# Minibinder design against an HTH arsR-type domain-containing protein

The target is an HTH arsR-type domain-containing protein from Bacillaceae.

Target sequence: MSWVMKTDHRMRCICEEGKQQLPAVHNEQSLLELAEMFKALGDSTRLEILSLLLIEDLCKCEIVTALSLPNSTVSHHIKIMEKGGVIKGRREGKYTIYRLCEERLESIISFLRKQ

Starting binder sequence: PLSEEEEREEEAERLRRIIRKLRLLLRLFEAAAQVFIRIRNIVRQRLREAGGEEAEELREAIRALNRIIEIIYALIDQVERRIREYEERLAEVQ

This is the structural model for those sequences.
């Protein structure tokens, strides 16, 4: 019935073994990158945006039109996808053009494969 | 104006770009699945030594991991089908 607290020594051994099993996941910066990537992909609207950008680079207004969503809703999703490293914007005149950020996705893949 | 051959080559390049992006997503999903599988293996080993409430928590974690892995493989299947479709279109243009 009673739970016994593990000693400080045993806790250090558990933490070190966990780091050896998945070293990059235990790195704080790496965890944040992984979490932001999963957040970017974990929404049906963001997967729709992704599917459009697989075909062609688009400005925000074209994404808004394609999905028939409010401008502020699309802006919200784009911010999450940029933070997750999935897409990148570039300025062309008064427009921002979004594309799949292949170079960042390659980085994330390399990171994940080291796990 | 572009010749027919130039139009065909432009379409082939477009299809190659799409296929490249799909293969990138496939590699991403495969890498993610391997991470979740490794986590599941660690939880399974801990479960062998656990009892009571801890064991039930670990079983729940395994069930959640199984569902995540299933979803990722369903996405892999979808991407693989799309790649085959685009590869067929590319072969028709070439």
């Amino acid at each position: 019935m009673s739970w016994v607290m593990k000693t400080d020594h045993r806790m250090r051994c558990i933490c070190e073994e966990g780091k050896q099993q998945l070293p990059a996941v235990h790195n704080e910066q790496s965890l944040l990158e992984l979490a932001e990537m999963f957040k970017a992909l974990g929404d049906s609207t963001r997967l729709e945006i992704l599917s459009l950008l697989l075909i062609e680079d688009l400005c925000k207004c074209e994404i808004v039109t394609a999905l028939s969503l409010p401008n502020s809703t699309v802006s919200h999703h784009i911010k999450i996808m940029e933070k997750g490293g999935v897409i990148k914007g570039r300025r062309e005149g008064k427009y921002t053009i979004y594309r799949l950020c292949e170079e960042r996705l390659e980085s994330i893949i390399s990171f994940l494969r080291k796990q | 104006p572009l010749s027919e051959e130039e139009e065909r080559e432009e379409e082939a390049e477009r299809l190659r770009r799409i296929i490249r992006k799909l293969r990138l997503l496939l590699r991403l999903f495969e890498a993610a699945a391997q991470v979740f599988i490794r986590i599941r293996n660690i939880v399974r080993q801990r479960l062998r030594e656990a009892g009571g409430e801890e064991a039930e928590e670990l079983r729940e974690a395994i069930r959640a991991l199984n569902r995540i892995i299933e979803i990722i493989y369903a996405l892999i299947d979808q991407v693989e089908r799309r790649i085959r479709e685009y590869e067929e279109r590319l072969a028709e243009v070439q």

Every structure and binding outcome described here is a computational prediction, not a measurement.

## The middle of binder helix 1

Trial 1 changes the binder's alanine 32 to isoleucine and asparagine 66 to threonine. Predicted affinity rises, and this design becomes the current lead. Ile32 meets the target's Phe38 as alanine did, probably covering more of the ring, while position 66 stays off the interface. The pose also shifts and the binder's Leu28 leaves the target's Met37, so the cause is uncertain.

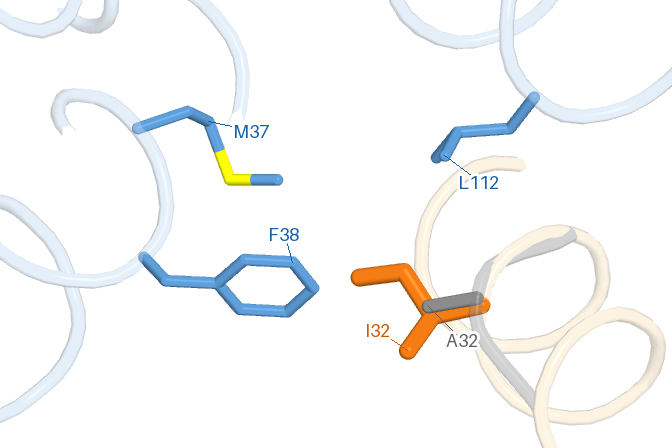
Alanine 32 to isoleucine near the target's Met37, Phe38 and Leu112, with the old side chain gray, the new one orange and target residues blue. In every panel, a dashed line is a polar contact in that particular model; some don't hold up in repeat predictions, and the text doesn't count them.

Trial 2 combines arginine 23 to lysine, leucine 25 to valine, arginine 38 to lysine and isoleucine 68 to threonine. Predicted affinity rises again, and all four are carried forward. Lys38 keeps the hydrogen bonds to the backbone of the target's Gln21 and Gln115 but no longer rests against Gln115. Val25 gives up leucine's contact with the target's Leu50 and only grazes Leu54. Positions 23 and 68 make no lasting contact, and nothing here clearly explains the gain.

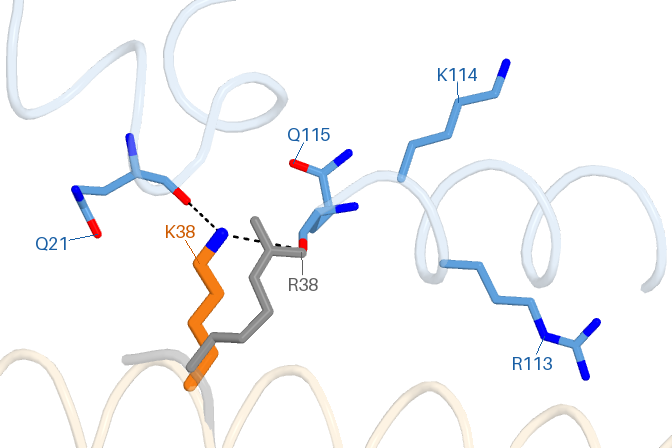
Arginine 38 to lysine, with the target's Gln21, Arg113, Lys114 and Gln115.

In trial 3, leucine 28 to lysine and isoleucine 42 to threonine make predicted affinity fall sharply. The binder can no longer be placed with confidence. In the current lead, Leu28 lies against the target's Ile109 and Ile42 against its Gln21. Burying a charge on a hydrophobic surface is a likely problem, though the two mutations are not separated.

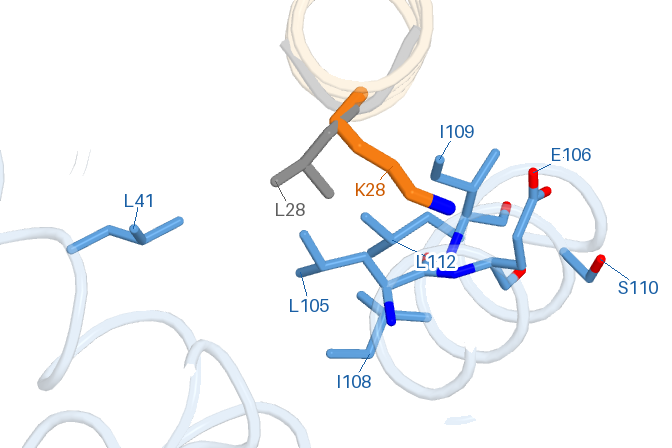
Leucine 28 to lysine, laid onto the earlier design's pose, among target residues including Leu41, Leu105, Ile108, Ile109 and Leu112.

Trial 4 changes only alanine 31 to valine, and predicted affinity falls. Alanine touches the target's Leu112; valine also reaches Ile109 and Arg113, but the binder's Val35 loses its hold on Leu112. The branched side chain probably props apart helices that fit closely over a methyl group. Alanine stays.

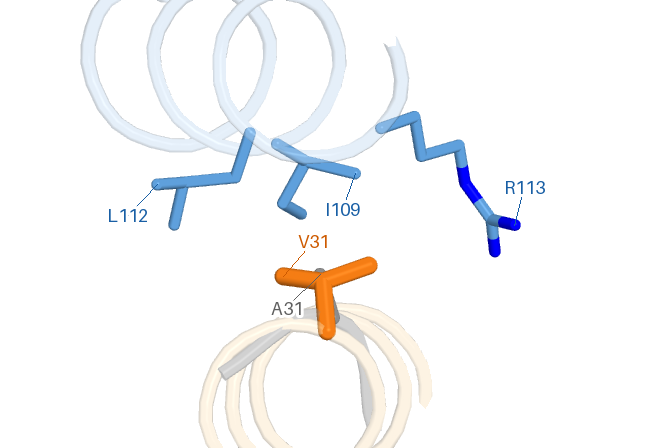
Alanine 31 to valine beside the target's Ile109, Leu112 and Arg113.

## Around the target's Leu54 and Phe38

With leucine 22 to histidine in trial 5, predicted affinity rises sharply, giving a new current lead. Leucine only brushes the target's Leu54, whereas histidine sits against it. The binder's Val25 now settles onto the target's Leu50, Leu54 and Leu100, although binder Lys21 loses a hydrogen bond to the backbone of target Leu53. The flat, partly polar ring may suit the rim of this hydrophobic patch and let the helix seat more snugly.

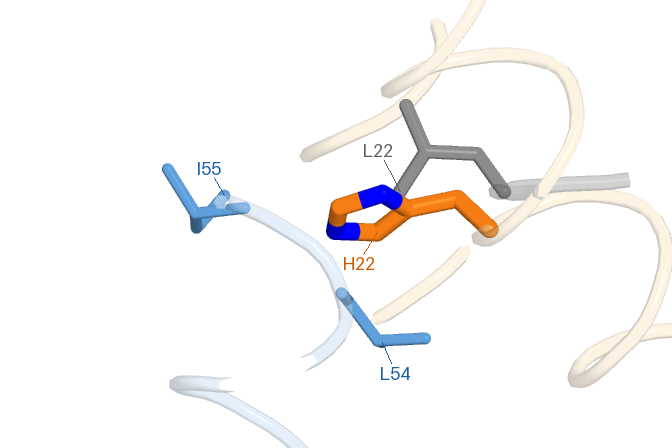
Leucine 22 to histidine next to the target's Leu54 and Ile55.

Trial 6 pairs valine 25 to isoleucine with arginine 46 to lysine. Predicted affinity is essentially unchanged, and neither is kept. Ile25 touches the same target leucines as valine, while Lys46 drops arginine's salt bridge to the target's Glu17. Unless the effects cancel, the patch accepts either branched residue and the salt bridge adds little.

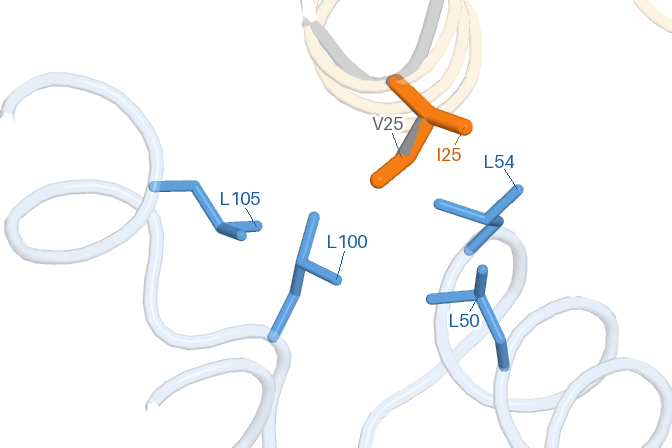
Valine 25 to isoleucine with the target's Leu50, Leu54, Leu100 and Leu105.

Trial 7, isoleucine 32 to valine with phenylalanine 36 to leucine, also leaves predicted affinity level. Val32 keeps the target's Phe38 but loses Met37, which the binder's Leu28 picks up. Leu36 no longer reaches Phe38, suggesting that the ring at position 36 is dispensable. The current lead stands.

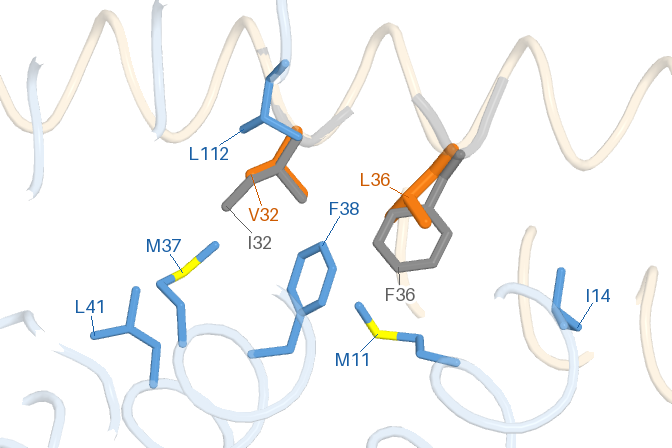
Isoleucine 32 to valine and phenylalanine 36 to leucine, with target residues including Met37, Phe38 and Leu41.

## The target's C-terminal helix and the Ile55 edge

Trial 8 introduces leucine 24 to tyrosine and tyrosine 86 to histidine, and predicted affinity falls steeply. Leu24 nestles among the target's Glu102, Leu105, Glu106 and Ile109. Tyrosine loses Ile109, and the binder's Val25 comes away from the target's Leu100. On helix 2, His86 only skims the target's Ile55, where tyrosine made firm contact. Either mutation could contribute.

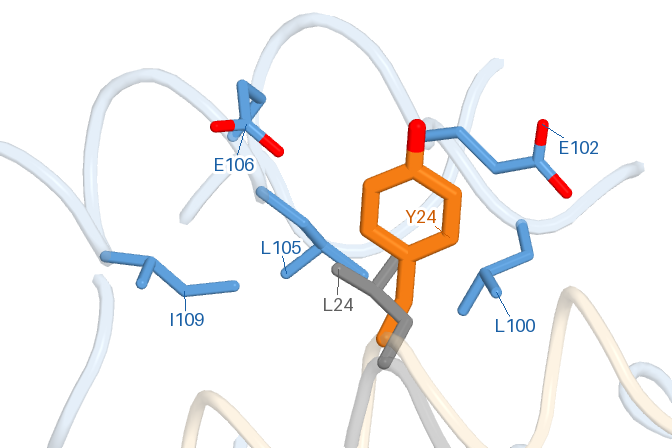
Leucine 24 to tyrosine with the target's Leu100, Glu102, Leu105, Glu106 and Ile109.

Trial 9 makes leucine 24 to phenylalanine on its own. Predicted affinity again falls a long way. Phenylalanine keeps all of leucine's partners, yet the binder's Val25 loses the target's Leu50. Both aromatic variants thus loosen the neighboring valine, which suggests that a rigid ring is too bulky here, with or without a hydroxyl. Leucine stays.

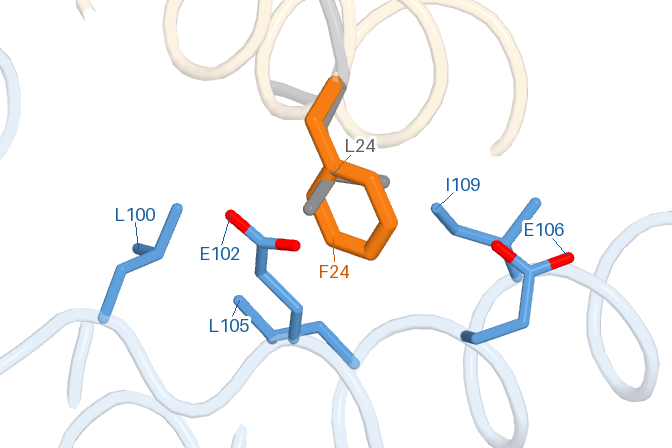
Leucine 24 to phenylalanine with the target's Leu100, Glu102, Leu105, Glu106 and Ile109.

In trial 10, tyrosine 73 to asparagine leaves predicted affinity about where it was. Neither side chain at this helix 2 position holds a contact with the target, and the mutation is not kept.

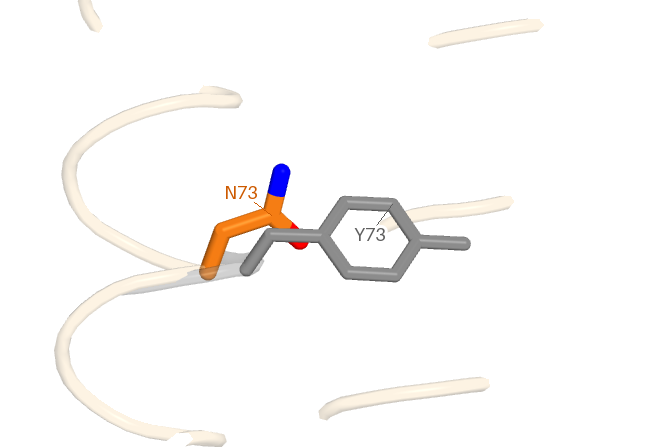
Tyrosine 73 to asparagine, with no target residue near enough to draw.

Trial 11 brings together isoleucine 18 to tyrosine, isoleucine 42 to tyrosine, arginine 67 to glutamate and isoleucine 71 to leucine. Predicted affinity falls sharply, and the set is dropped. Tyr18 still meets the target's Ile55, but the pose shifts and the binder's Tyr86 loses that same residue. Tyr42 leaves the target's Gln21 and just brushes Glu17. Positions 67 and 71 stay out of contact, so crowding by the new rings is a plausible cause.

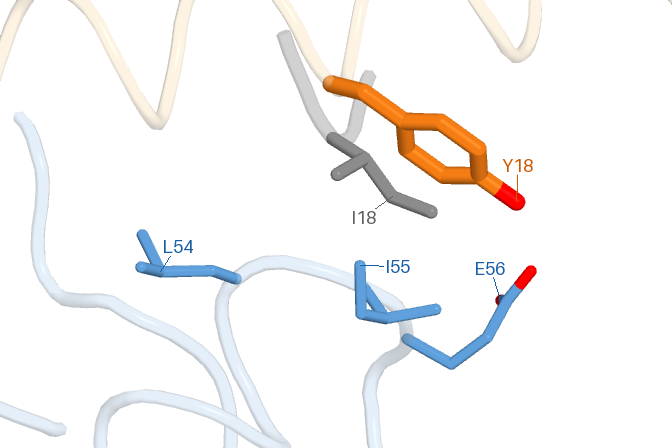
Isoleucine 18 to tyrosine near the target's Leu54, Ile55 and Glu56.

Trial 12 tests isoleucine 18 to methionine, alanine 64 to lysine, arginine 67 to asparagine and leucine 75 to valine. Predicted affinity falls, so none is kept. Met18 stays on the target's Ile55, but the binder's Tyr86 again loses it; isoleucine may leave better room for both. Val75 gives up a faint contact with the target's Leu47, and positions 64 and 67 make no lasting contact.

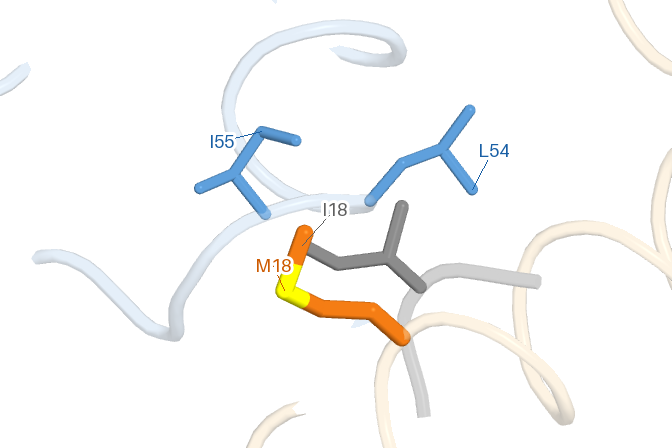
Isoleucine 18 to methionine beside the target's Leu54 and Ile55.

For trial 13, the mutations are isoleucine 18 to valine, histidine 22 to tyrosine, isoleucine 32 to glutamine and lysine 38 to tyrosine. Predicted affinity falls steeply, and no reliable binding mode emerges. In the current lead these positions engage the target's Ile55, Leu54, Met37 with Phe38, and Gln115, respectively. A polar glutamine on a hydrophobic patch or the loss of lysine's hydrogen bond could hurt, but no single mutation can be blamed.

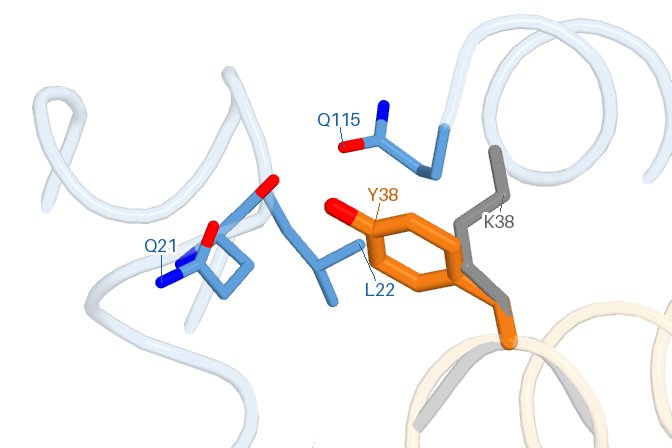
Lysine 38 to tyrosine, laid onto the earlier design's pose, with the target's Gln21, Leu22 and Gln115.

## Binder helix 2 and the flanks of helix 1

Trial 14 changes phenylalanine 29 to asparagine, glutamate 60 to arginine, leucine 65 to isoleucine and leucine 75 to phenylalanine. Predicted affinity falls, and the current lead stands. Phe75 presses more firmly than leucine on the target's Leu47, but Asn29 loses phenylalanine's light contacts with the target's Leu41, Leu47 and Leu50. That hydrophobic cover may matter more than it appears to. Positions 60 and 65 remain off the interface.

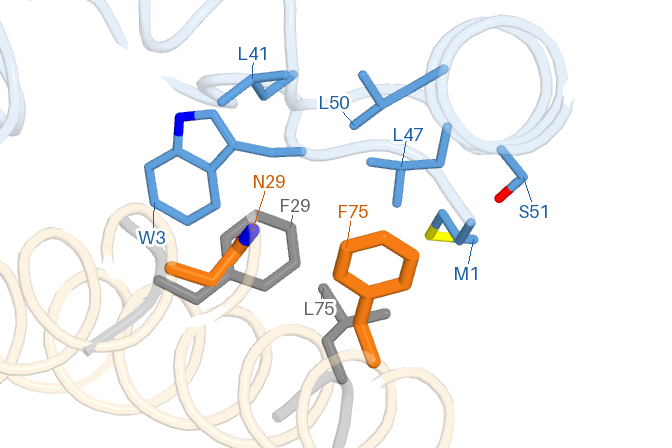
Leucine 75 to phenylalanine and phenylalanine 29 to asparagine, with target residues including Trp3, Leu41, Leu47 and Leu50.

Glutamate 9 to arginine, in trial 15, makes no appreciable difference to predicted affinity. The charge reverses at a spot on helix 1 that does not engage the target, and the mutation is not carried forward.

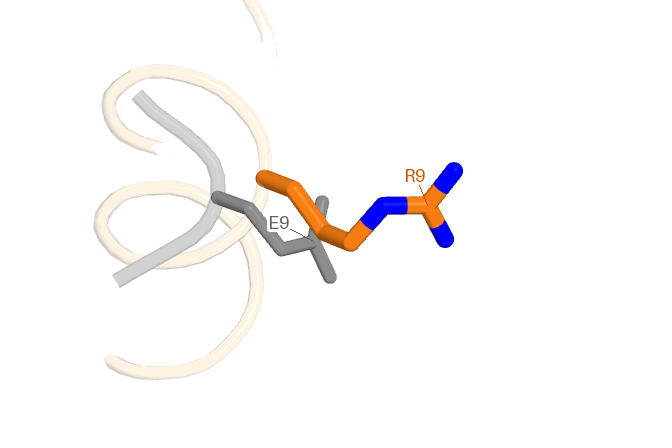
Glutamate 9 to arginine, with no target residue within drawing range.

Trial 16 combines phenylalanine 36 to valine, isoleucine 39 to glutamine, isoleucine 71 to threonine and tyrosine 86 to phenylalanine. Predicted affinity rises, making this the current lead. Thr71 forms a hydrogen bond to the target's Arg10, and Gln39 lightly touches its Gln21, where neither isoleucine had a lasting contact. Phe86 stays on the target's Ile55, and Val36 lets go of its Phe38. Polar groups facing polar partners may explain the gain, though none is tested alone.

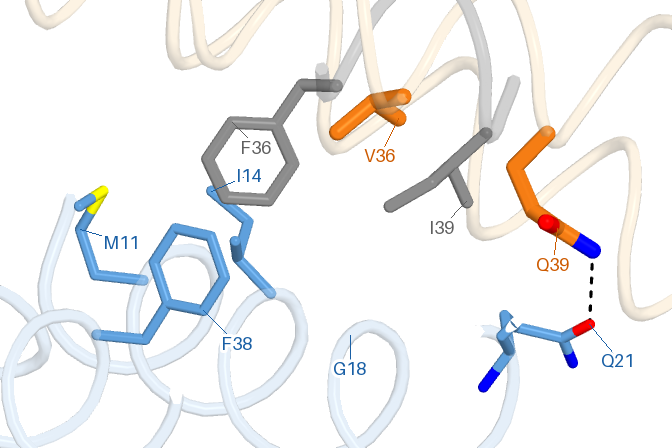
Isoleucine 39 to glutamine and phenylalanine 36 to valine, with the target's Met11, Ile14, Gly18, Gln21 and Phe38.

Trial 17 makes lysine 21 to arginine, leucine 24 to phenylalanine, lysine 38 to glutamine and arginine 82 to lysine. Predicted affinity falls, and the set is dropped. Arg21 keeps the target's Leu54 and the salt bridge to Asp57, trading Leu100 for a hydrogen bond to the Leu53 backbone. Gln38 still bonds to the target's Gln115 backbone, while Lys82 loses slight contacts with its Trp3, Ser51 and Ile55. Phe24 adds the target's Ile109, but the binder's Val25 loses Leu50 as in trial 9, making this ring the likeliest cause.

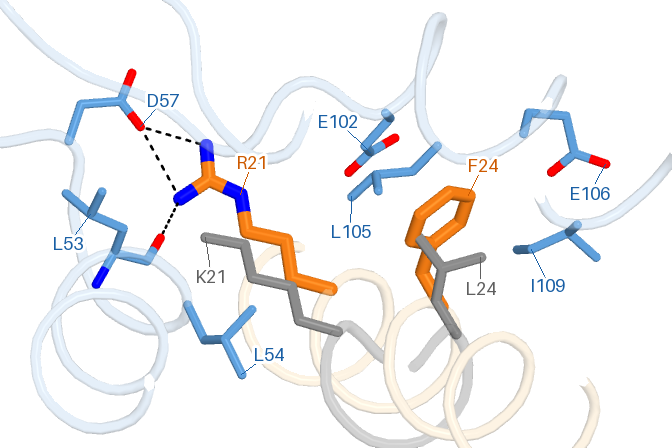
Lysine 21 to arginine and leucine 24 to phenylalanine, with target residues including Leu53, Leu54, Asp57, Leu105 and Ile109.

## The whole interface

The best design comes from trial 16 and carries the mutations of trials 1, 2, 5 and 16. Its predicted affinity is far above that of the start, and its interface is modelled with confidence.

Final binder sequence: PLSEEEEREEEAERLRRIIRKHKLVLRLFEAIAQVVIKQRNIVRQRLREAGGEEAEELREAIRALTRTIETIYALIDQVERRIREFEERLAEVQ

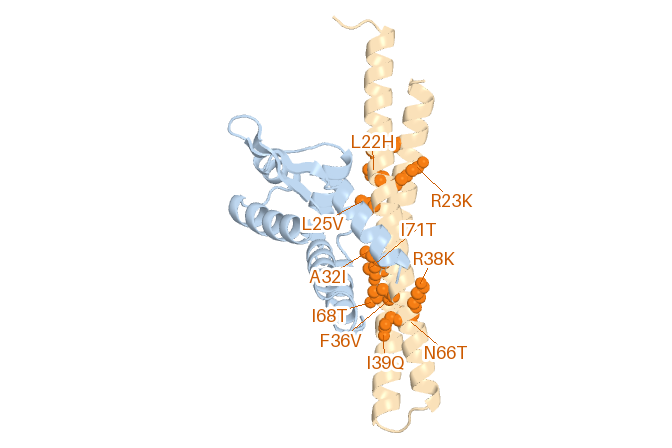
The final complex, with the target pale blue, the binder pale orange and side chains that differ from the start as orange spheres.

## What this target wants from a binder

The predictions favor a closely fitted, mostly aliphatic face on helix 1. The binder's Leu24 and Leu28 cover the target's Leu105 and Ile109, with a small Ala31 and Val35 on its Leu112. Valine or isoleucine suits position 25, against the target's Leu50, Leu54 and Leu100, and position 32, against its Phe38. Histidine 22 on the target's Leu54 gives the clearest single gain, and binder Ile18 and Phe86 share the target's Ile55.

Polar contacts line the rim in the best model. The binder's Arg20, Lys21 and Arg27 pair with the target's Glu102, Asp57 and Glu106, respectively. Binder Lys38 bonds to the target's Gln115 backbone and Thr71 to its Arg10, while the binder's Thr68 rests on target Ile14, and Leu75 and Val79 on target Trp3. Most of these are not tested individually.

The predictions argue against aromatic rings at binder position 24 and extra bulk at 31. Evidence from combined mutations also cautions against a charge at 28, polar residues at 29 or 32, and replacing Ile18. A larger side chain can add contacts of its own while lifting its neighbors off the target, so the fit of the whole face is the better guide.